Researcher: The target is an HPF/RaiA family ribosome-associated protein from Fulvivirga sp.: MKTIIEFVETARNEELETRVNEEVAKISERYDWITAAFVYFRKDNAAVGNCLCELEIRLPGNPIFIKESADNFNLAITKTIEAVKRQLEKRKEKLYHH

The starting antibody Fv, numbered sequentially along each chain, is: VH: QVQLQESGAELVRPGASVKLSCKASGYTFTDGYMNWVKQRPGQGLEWIGNIDTDDGTTNYNQKFKDKATLTVDKSSNTAYIQLSSPTSEDSAVYYCTRRDANIQYWGQGTTLTVSA VL: DIQLTQSPALMSASPGEKVTMTCSASSSFPAVYWYQQKPRSSPKPWIYLTDELASGVPARFSGSGSGTSYSLTISSMEAEDAATYYCQQEYRGRLTFGGGTKLELK

Modelled complex:
């Protein structure tokens, strides 16, 4: 499983990369049919909640897309990982009921 | 085996609406977007749009929004593209294509000829 | 909208030559896909996730790049490699194709 991280028009941060790689690795151990993860870090011009974390998970069927915003990227990662786990559980049920 | 079988070649007059089909097999039809791609003779590939085969939600390339209408029939595992008011500019090969995980599957293409 | 610009649009190479073609993106992306297309055929998946060869693709092909700059390389040109190569990216289900590089046998 390949994880690729992009900092879109914002400064690269190795600590964020390390954290999201670790979180995605845990996810891929549990959901072993995941084939790729793409992570995007963006900052917009909003006064609050301007740190965005997007996560695209490639798996059988449609990819899962999660985008969460927060006041810092670490919190955005936390929210994104929480949301993607919920979507992965739904997809797991669909995969096993065919 | 994933297979995308497209309808046969079409010859139509300008203005005569046409509907092309893509029948899917070898996977759960409702598990993904079906994409449509246009290629004019000697030209590159243009993404027209896609449709979520489960709920019918469509996404269009703005260039094709007033030209193409994407639909699906879940009972026959078939996706459709309808082209409104065809002109000679719509003469092309039309592909249906889907990605499963990291692998892209393509239909064989349908040649549409719009002639006066 | 995202643009993918392929260079050169047309090139030729003799058997045994190293071939490199490029795909430039207007915005940063994590990966691109490459397709080979021969006349009267549908595009064939060639390289996925930037550097992973599709099934049946000869080992002389490789892909590389990141961000806004990607390339496809043939270490030693063979006659069967003459084709048009397209790069492609996907973002939230939407596909974008480059304009293609036509590779001819010299």
């Amino acid at each position: 499983m390949k994880t690729i991280i992009e900092f879109v028009e914002t400064a690269r941060n190795e600590e964020l990369e390390t954290r999201v790689n670790e979180e995605v690795a845990k996810i891929s151990e549990r959901y072993d049919w995941i084939t790729a993860a793409f992570v995007y870090f963006r900052k917009d011009n909003a006064a609050v909640g301007n740190c965005l974390c997007e996560l695209e998970i490639r798996l059988p069927g449609n990819p899962i897309f999660i985008k969460e915003s927060a006041d810092n990227f670490n919190l955005a990662i936390t929210k994104t990982i929480e949301a993607v786990k919920r979507q992965l559980e739904k997809r797991k049920e669909k995969l096993y009921h065919h | 085996q994933v297979q995308l079988q497209e309808s046969g070649a079409e010859l139509v007059r300008p203005g005569a609406s046409v509907k092309l089909s893509c029948k899917a097999s070898g996977y759960t039809f409702t598990d993904g977007y079906m994409n449509w791609v246009k290629q004019r003779p000697g030209q590159g590939l243009e993404w027209i749009g896609n449709i979520d085969t489960d709920d019918g939600t469509t996404n269009y390339n703005q260039k094709f929004k007033d030209k193409a209408t994407l639909t699906v029939d879940k009972s026959s595992n078939t996706a459709y593209i309808q082209l409104s008011s065809p002109t000679s500019e719509d003469s092309a090969v039309y592909y249906c294509t889907r990605r499963d995980a990291n692998i892209q599957y393509w239909g064989q293409g349908t040649t549409l000829t719009v002639s006066a | 909208d995202i643009q993918l610009t392929q260079s050169p649009a047309l090139m030729s190479a003799s058997p045994g030559e190293k071939v490199t073609m490029t795909c430039s993106a207007s915005s940063s992306f994590p990966a691109v896909y490459w397709y080979q297309q021969k006349p009267r055929s549908s595009p064939k998946p060639w390289i996925y996730l930037t550097d992973e060869l599709a099934s049946g693709v000869p080992a002389r092909f490789s892909g590389s790049g990141s961000g806004t700059s990607y390339s496809l390389t043939i270490s030693s040109m063979e006659a069967e490699d003459a084709a048009t190569y397209y790069c492609q990216q996907e973002y939230r289900g939407r596909l974008t194709f480059g304009g293609g590089t036509k590779l001819e046998l010299k």

Modeller: All structures and binding outcomes here are computed from predicted interfaces, not measured.

Researcher: Light-chain L49 rests against target K2, A36 and F38, with a backbone hydrogen bond to K2. Light-chain R92 touches target F65, near the like-charged K67. Should L49W with R92D go into affinity maturation?

Modeller: No, the pair is predicted to undermine binding severely. No reliable complex emerges. Tryptophan may be too bulky there, but either change could be responsible.

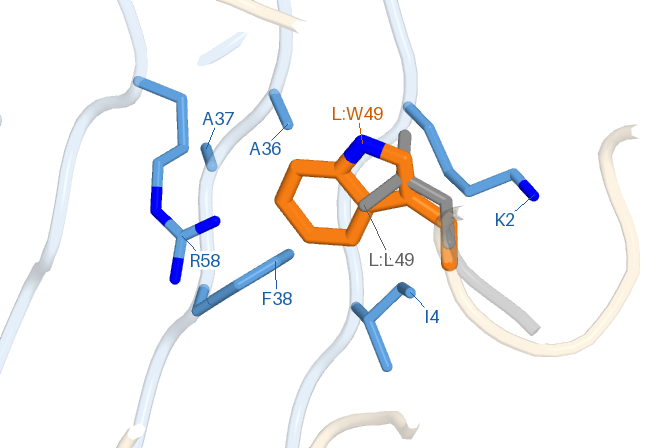
Light-chain L49W is overlaid on the earlier pose near target K2, A36 and F38, with the old side chain gray, the new orange and the target blue. In every panel, a dashed line is a polar contact in that particular model; the description keeps to bonds found in a majority of the models.

Researcher: Heavy-chain A101 touches target T35, and light-chain P30 touches target I4, E6, F38 and Y40. Do A101P and P30A make a weaker binder?

Modeller: No, a much stronger one in the prediction, and this becomes the template. Heavy-chain P101 adds target L59. Light-chain A30 loses target E6 but gains a backbone hydrogen bond to Y40. Light-chain E90 gains a salt bridge to target R58, while heavy-chain D31 loses one to target K94. Extra packing and a better-seated loop may both contribute.

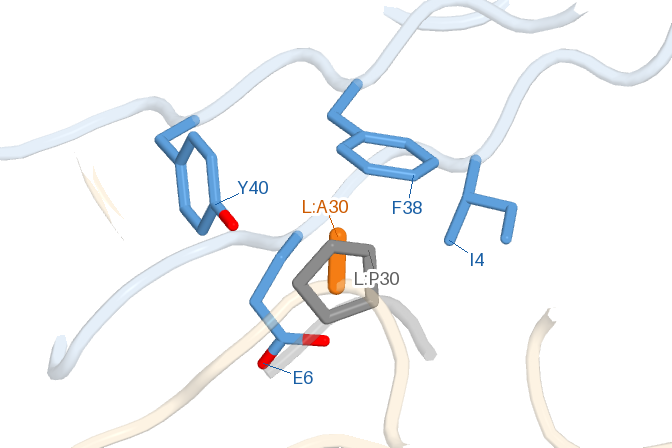
Light-chain P30A is shown with target I4, E6, F38 and Y40.

Researcher: Light-chain A31 and L49 both lie against target F38, and L49 also meets target K2 and A36. Does A31V with L49R lose or gain affinity?

Modeller: It loses a great deal of predicted affinity, with no dependable binding arrangement. Valine might crowd target F38, or arginine might repel target K2.

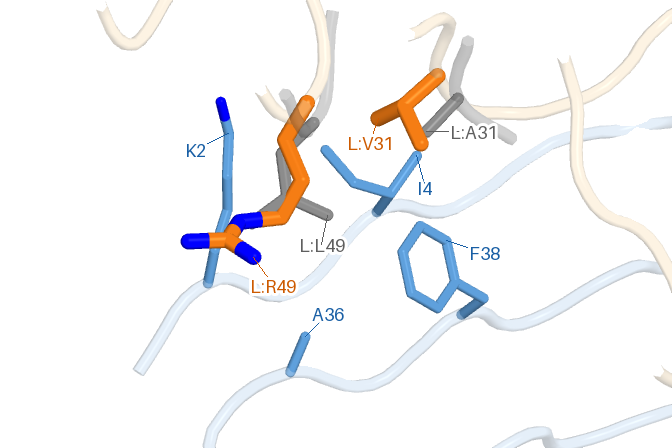
Light-chain L49R and A31V are shown with target K2, A36 and F38.

Researcher: Heavy-chain D31 grazes target G61, and heavy-chain Y33 has a backbone hydrogen bond to target N62. Light-chain E90 pairs with target R58, near E56. Tell me plainly whether combining D31E, Y33T and E90W helps or harms.

Modeller: It harms modelled binding badly, leaving no trustworthy complex. Trading a salt bridge for a bulky ring is one possible cause among these changes.

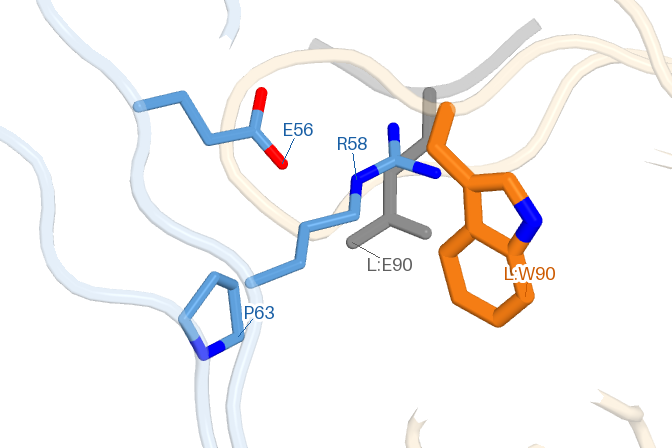
Light-chain E90W is shown with target E56, R58 and P63.

Researcher: Heavy-chain D54 forms a salt bridge with target K94, as light-chain E52 does with target K2. Do D54E and E52D disrupt association?

Modeller: No, predicted association is essentially unaffected, so the template stays. Both bridges persist, suggesting that either acid can reach.

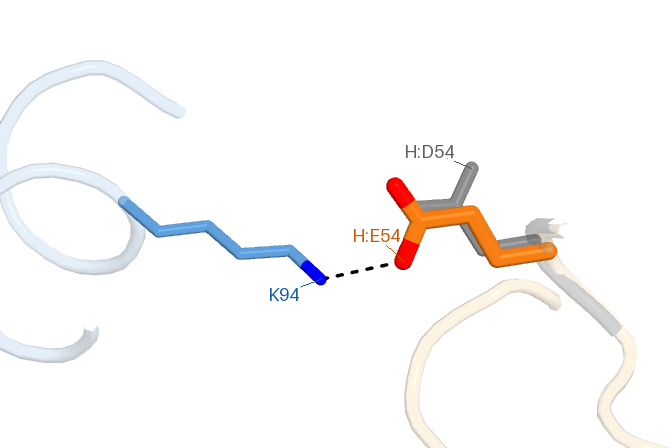
Heavy-chain D54E is shown with target K94.

Researcher: Should heavy-chain D54E alone, at that bridge to target K94, go forward?

Modeller: It is optional: computed binding is about the same, and the template keeps aspartate. The bridge survives, probably because the charge does.

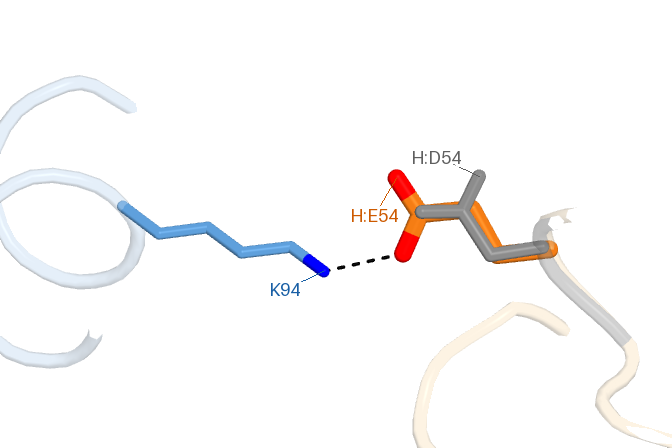
Heavy-chain D54E appears beside target K94.

Researcher: Heavy-chain D31 only brushes target G61. Does D31W weaken the binder?

Modeller: No, predicted binding is about unchanged, and so the template stands. Tryptophan lies against target P60, G61, K94 and L95, but these contacts don't explain the lack of benefit.

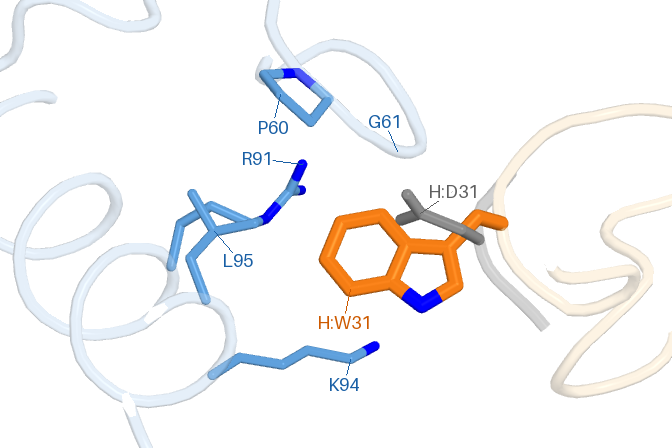
Heavy-chain D31W is shown with target P60, G61, K94 and L95.

Researcher: Heavy-chain R99 presses against target R58, another positive charge. Light-chain F29 skims target E6 and Y40, and light-chain G93 has no lasting contact. Do R99Q, F29V and G93A together lose or gain affinity?

Modeller: They gain predicted affinity and enter the template. Heavy-chain Q99 only grazes target R58, light-chain V29 skims target E6, and light-chain A93 reaches target F65. Light-chain A30 loses its hydrogen bond. Relieved repulsion and added packing are plausible reasons, though no change is isolated.

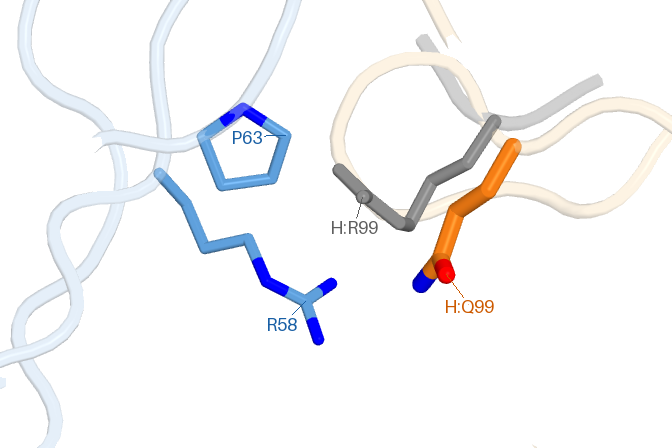
Heavy-chain R99Q is shown with target R58 and P63.

Researcher: Light-chain Y33 hydrogen-bonds to target R58. Does Y33D help or harm?

Modeller: It helps predicted binding and joins the template. Aspartate makes no stable target contact, so contacts don't explain this. A negative charge in the vicinity of target R58 may be favorable.

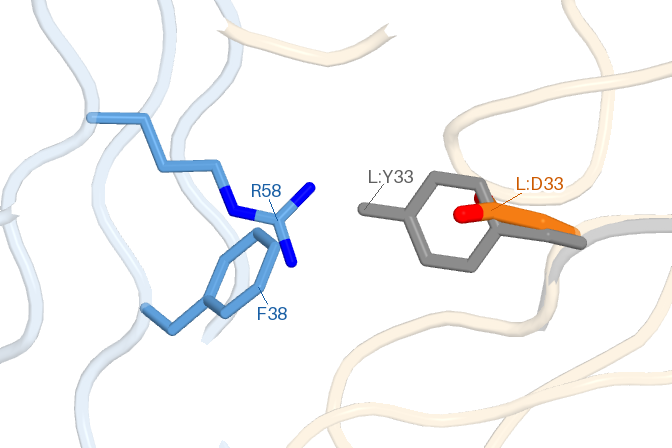
Light-chain Y33D is shown with target F38 and R58.

Researcher: Light-chain Y91 sits against target Y40, R42 and E54, hydrogen-bonding to the latter two. Does Y91W disrupt association?

Modeller: Yes, modelled association weakens, so tyrosine stays. Tryptophan touches target Y40, E54, E56 and F65 but makes neither hydrogen bond. Contacts also shift elsewhere, but the tyrosine hydroxyl, which can both donate and accept, probably matters more than ring size.

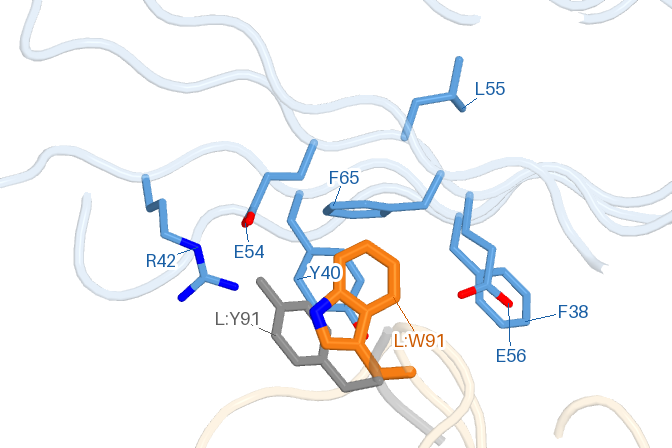
Light-chain Y91W is shown with target Y40, R42, E54, E56 and F65.

Researcher: Heavy-chain Y33 contacts target N62 and P63, light-chain E52 pairs with target K2, and light-chain Y91 bonds to target R42 and E54. Should Y33F, E52R and Y91F go forward together?

Modeller: No, they are expected to undermine binding. Heavy-chain F33 retains only target P63, light-chain F91 retains only target Y40, and light-chain R52 puts positive charge beside target K2. Lost polar bonds and repulsion could each contribute.

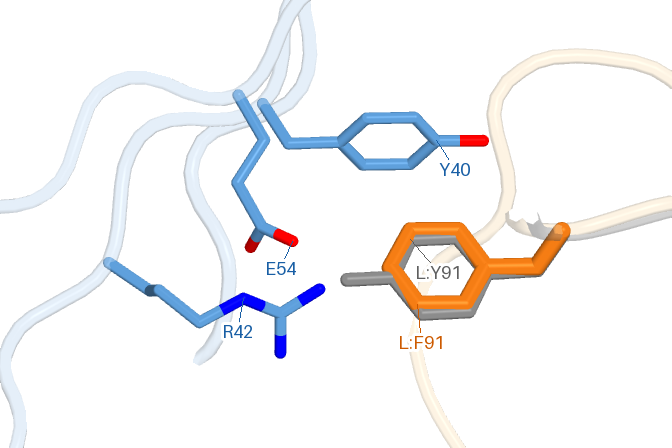
Light-chain Y91F is shown with target Y40, R42 and E54.

Researcher: Light-chain A30 nestles against target I4, F38 and Y40. Does A30F make the binder weaker?

Modeller: Yes, far weaker by prediction. Phenylalanine meets target F38, V39 and Y40 but loses I4. Light-chain Y91 lets go of target R42, and light-chain L49 of target A36. The ring probably pushes neighboring loops out of place.

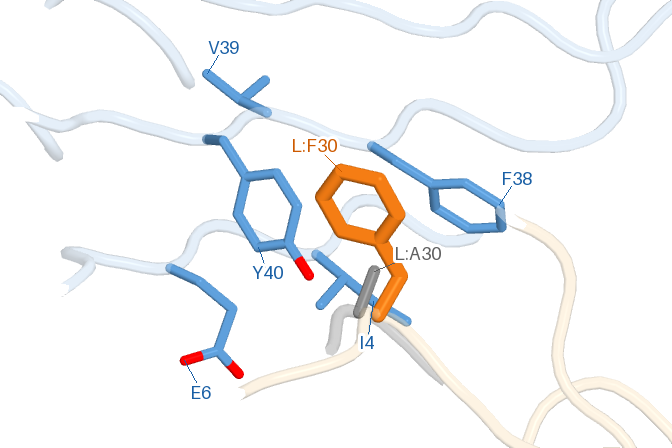
Light-chain A30F is shown with target I4, F38, V39 and Y40.

Researcher: Heavy-chain D31 now rests on target G61, and heavy-chain Q99 grazes target R58. Does D31G with Q99V lose or gain affinity?

Modeller: It loses computed affinity. Glycine only brushes target G61 and N62, valine has no persistent contact, and heavy-chain N102 loses its hydrogen bond to target R58. Either change might unsettle these loops.

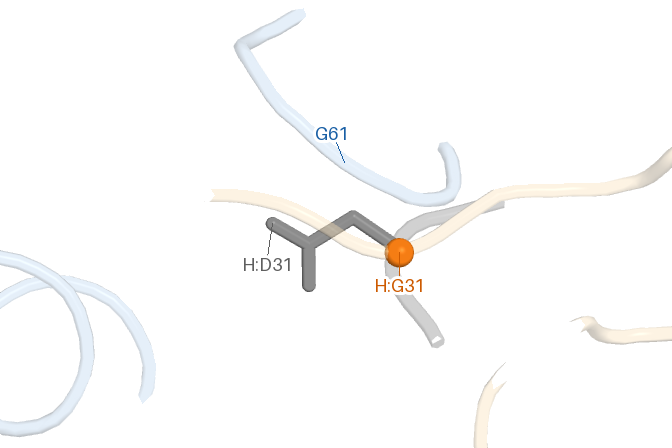
Heavy-chain D31G is shown with target G61.

Researcher: Light-chain S28 touches target V8. Plainly, does S28Y help or harm?

Modeller: It harms predicted binding. Tyrosine still touches target V8, and heavy-chain D54 gains a bridge to target K94, but packing is lost between heavy-chain D31 and target G61, and between light-chain Y91 and target R42. The larger residue may shift how the antibody sits.

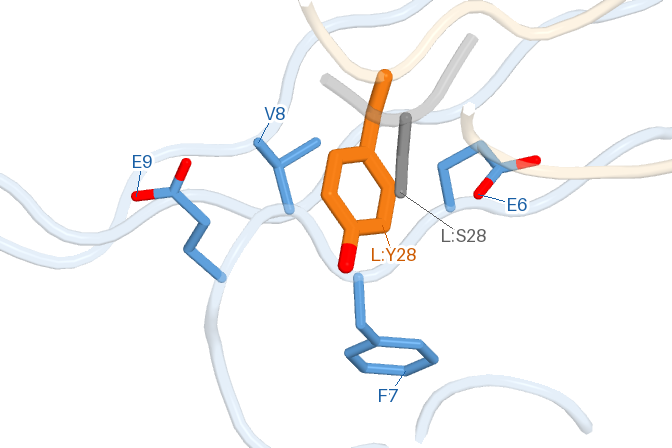
Light-chain S28Y is shown with target E6, F7, V8 and E9.

Researcher: Heavy-chain P101 lies against target T35 and L59. Does P101L disrupt association?

Modeller: No, modelled association is about the same, and proline stays. Leucine keeps both contacts and adds target P60, suggesting that either nonpolar residue suits this patch.

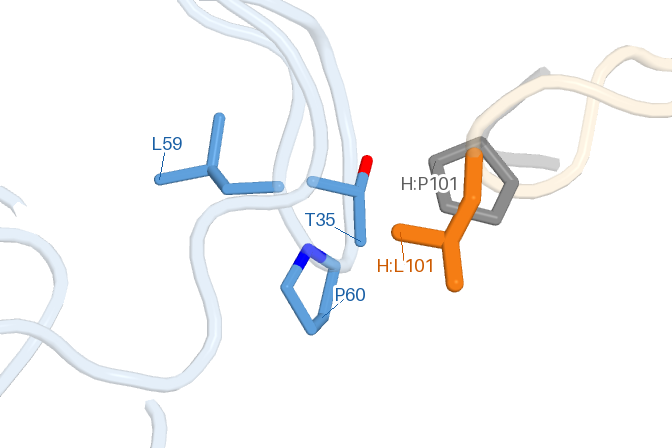
Heavy-chain P101L is shown with target T35, L59 and P60.

Researcher: Which design is best overall?

Modeller: The one carrying heavy-chain R99Q and A101P with light-chain F29V, P30A, Y33D and G93A, predicted to bind far better than the start: VH: QVQLQESGAELVRPGASVKLSCKASGYTFTDGYMNWVKQRPGQGLEWIGNIDTDDGTTNYNQKFKDKATLTVDKSSNTAYIQLSSPTSEDSAVYYCTRQDPNIQYWGQGTTLTVSA VL: DIQLTQSPALMSASPGEKVTMTCSASSSVAAVDWYQQKPRSSPKPWIYLTDELASGVPARFSGSGSGTSYSLTISSMEAEDAATYYCQQEYRARLTFGGGTKLELK

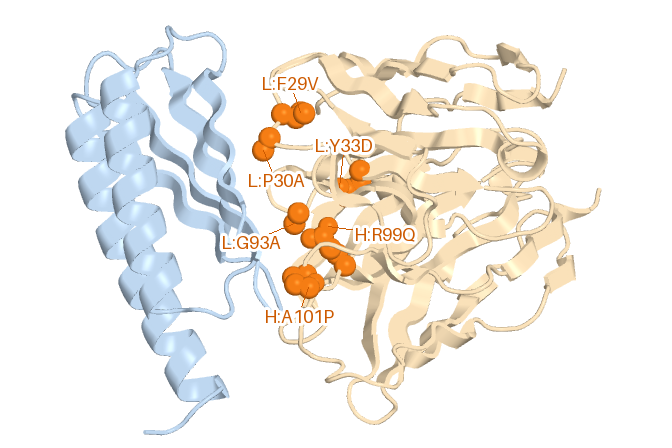
The final complex shows the target in pale blue and the binder in pale orange, with changed side chains as orange spheres.

Researcher: What does this target want from a binder?

Modeller: Against the target's strands, the predictions favor small residues at light-chain 28 and 30, and tyrosine at light-chain 91 to bond with target R42 and E54. They also favor aspartate at light-chain 33. Proline or leucine at heavy-chain 101 covers target T35 and L59.

Less certainly, because the changes come in groups, they favor light-chain L49 against target F38, acids at light-chain 52 and 90 facing target K2 and R58, heavy-chain Y33 beside target N62, and glutamine at heavy-chain 99.

They argue against large rings at light-chain 28 and 30, giving up hydrogen bonds for bulk at light-chain 91, and probably positive charges beside target K2 or R58.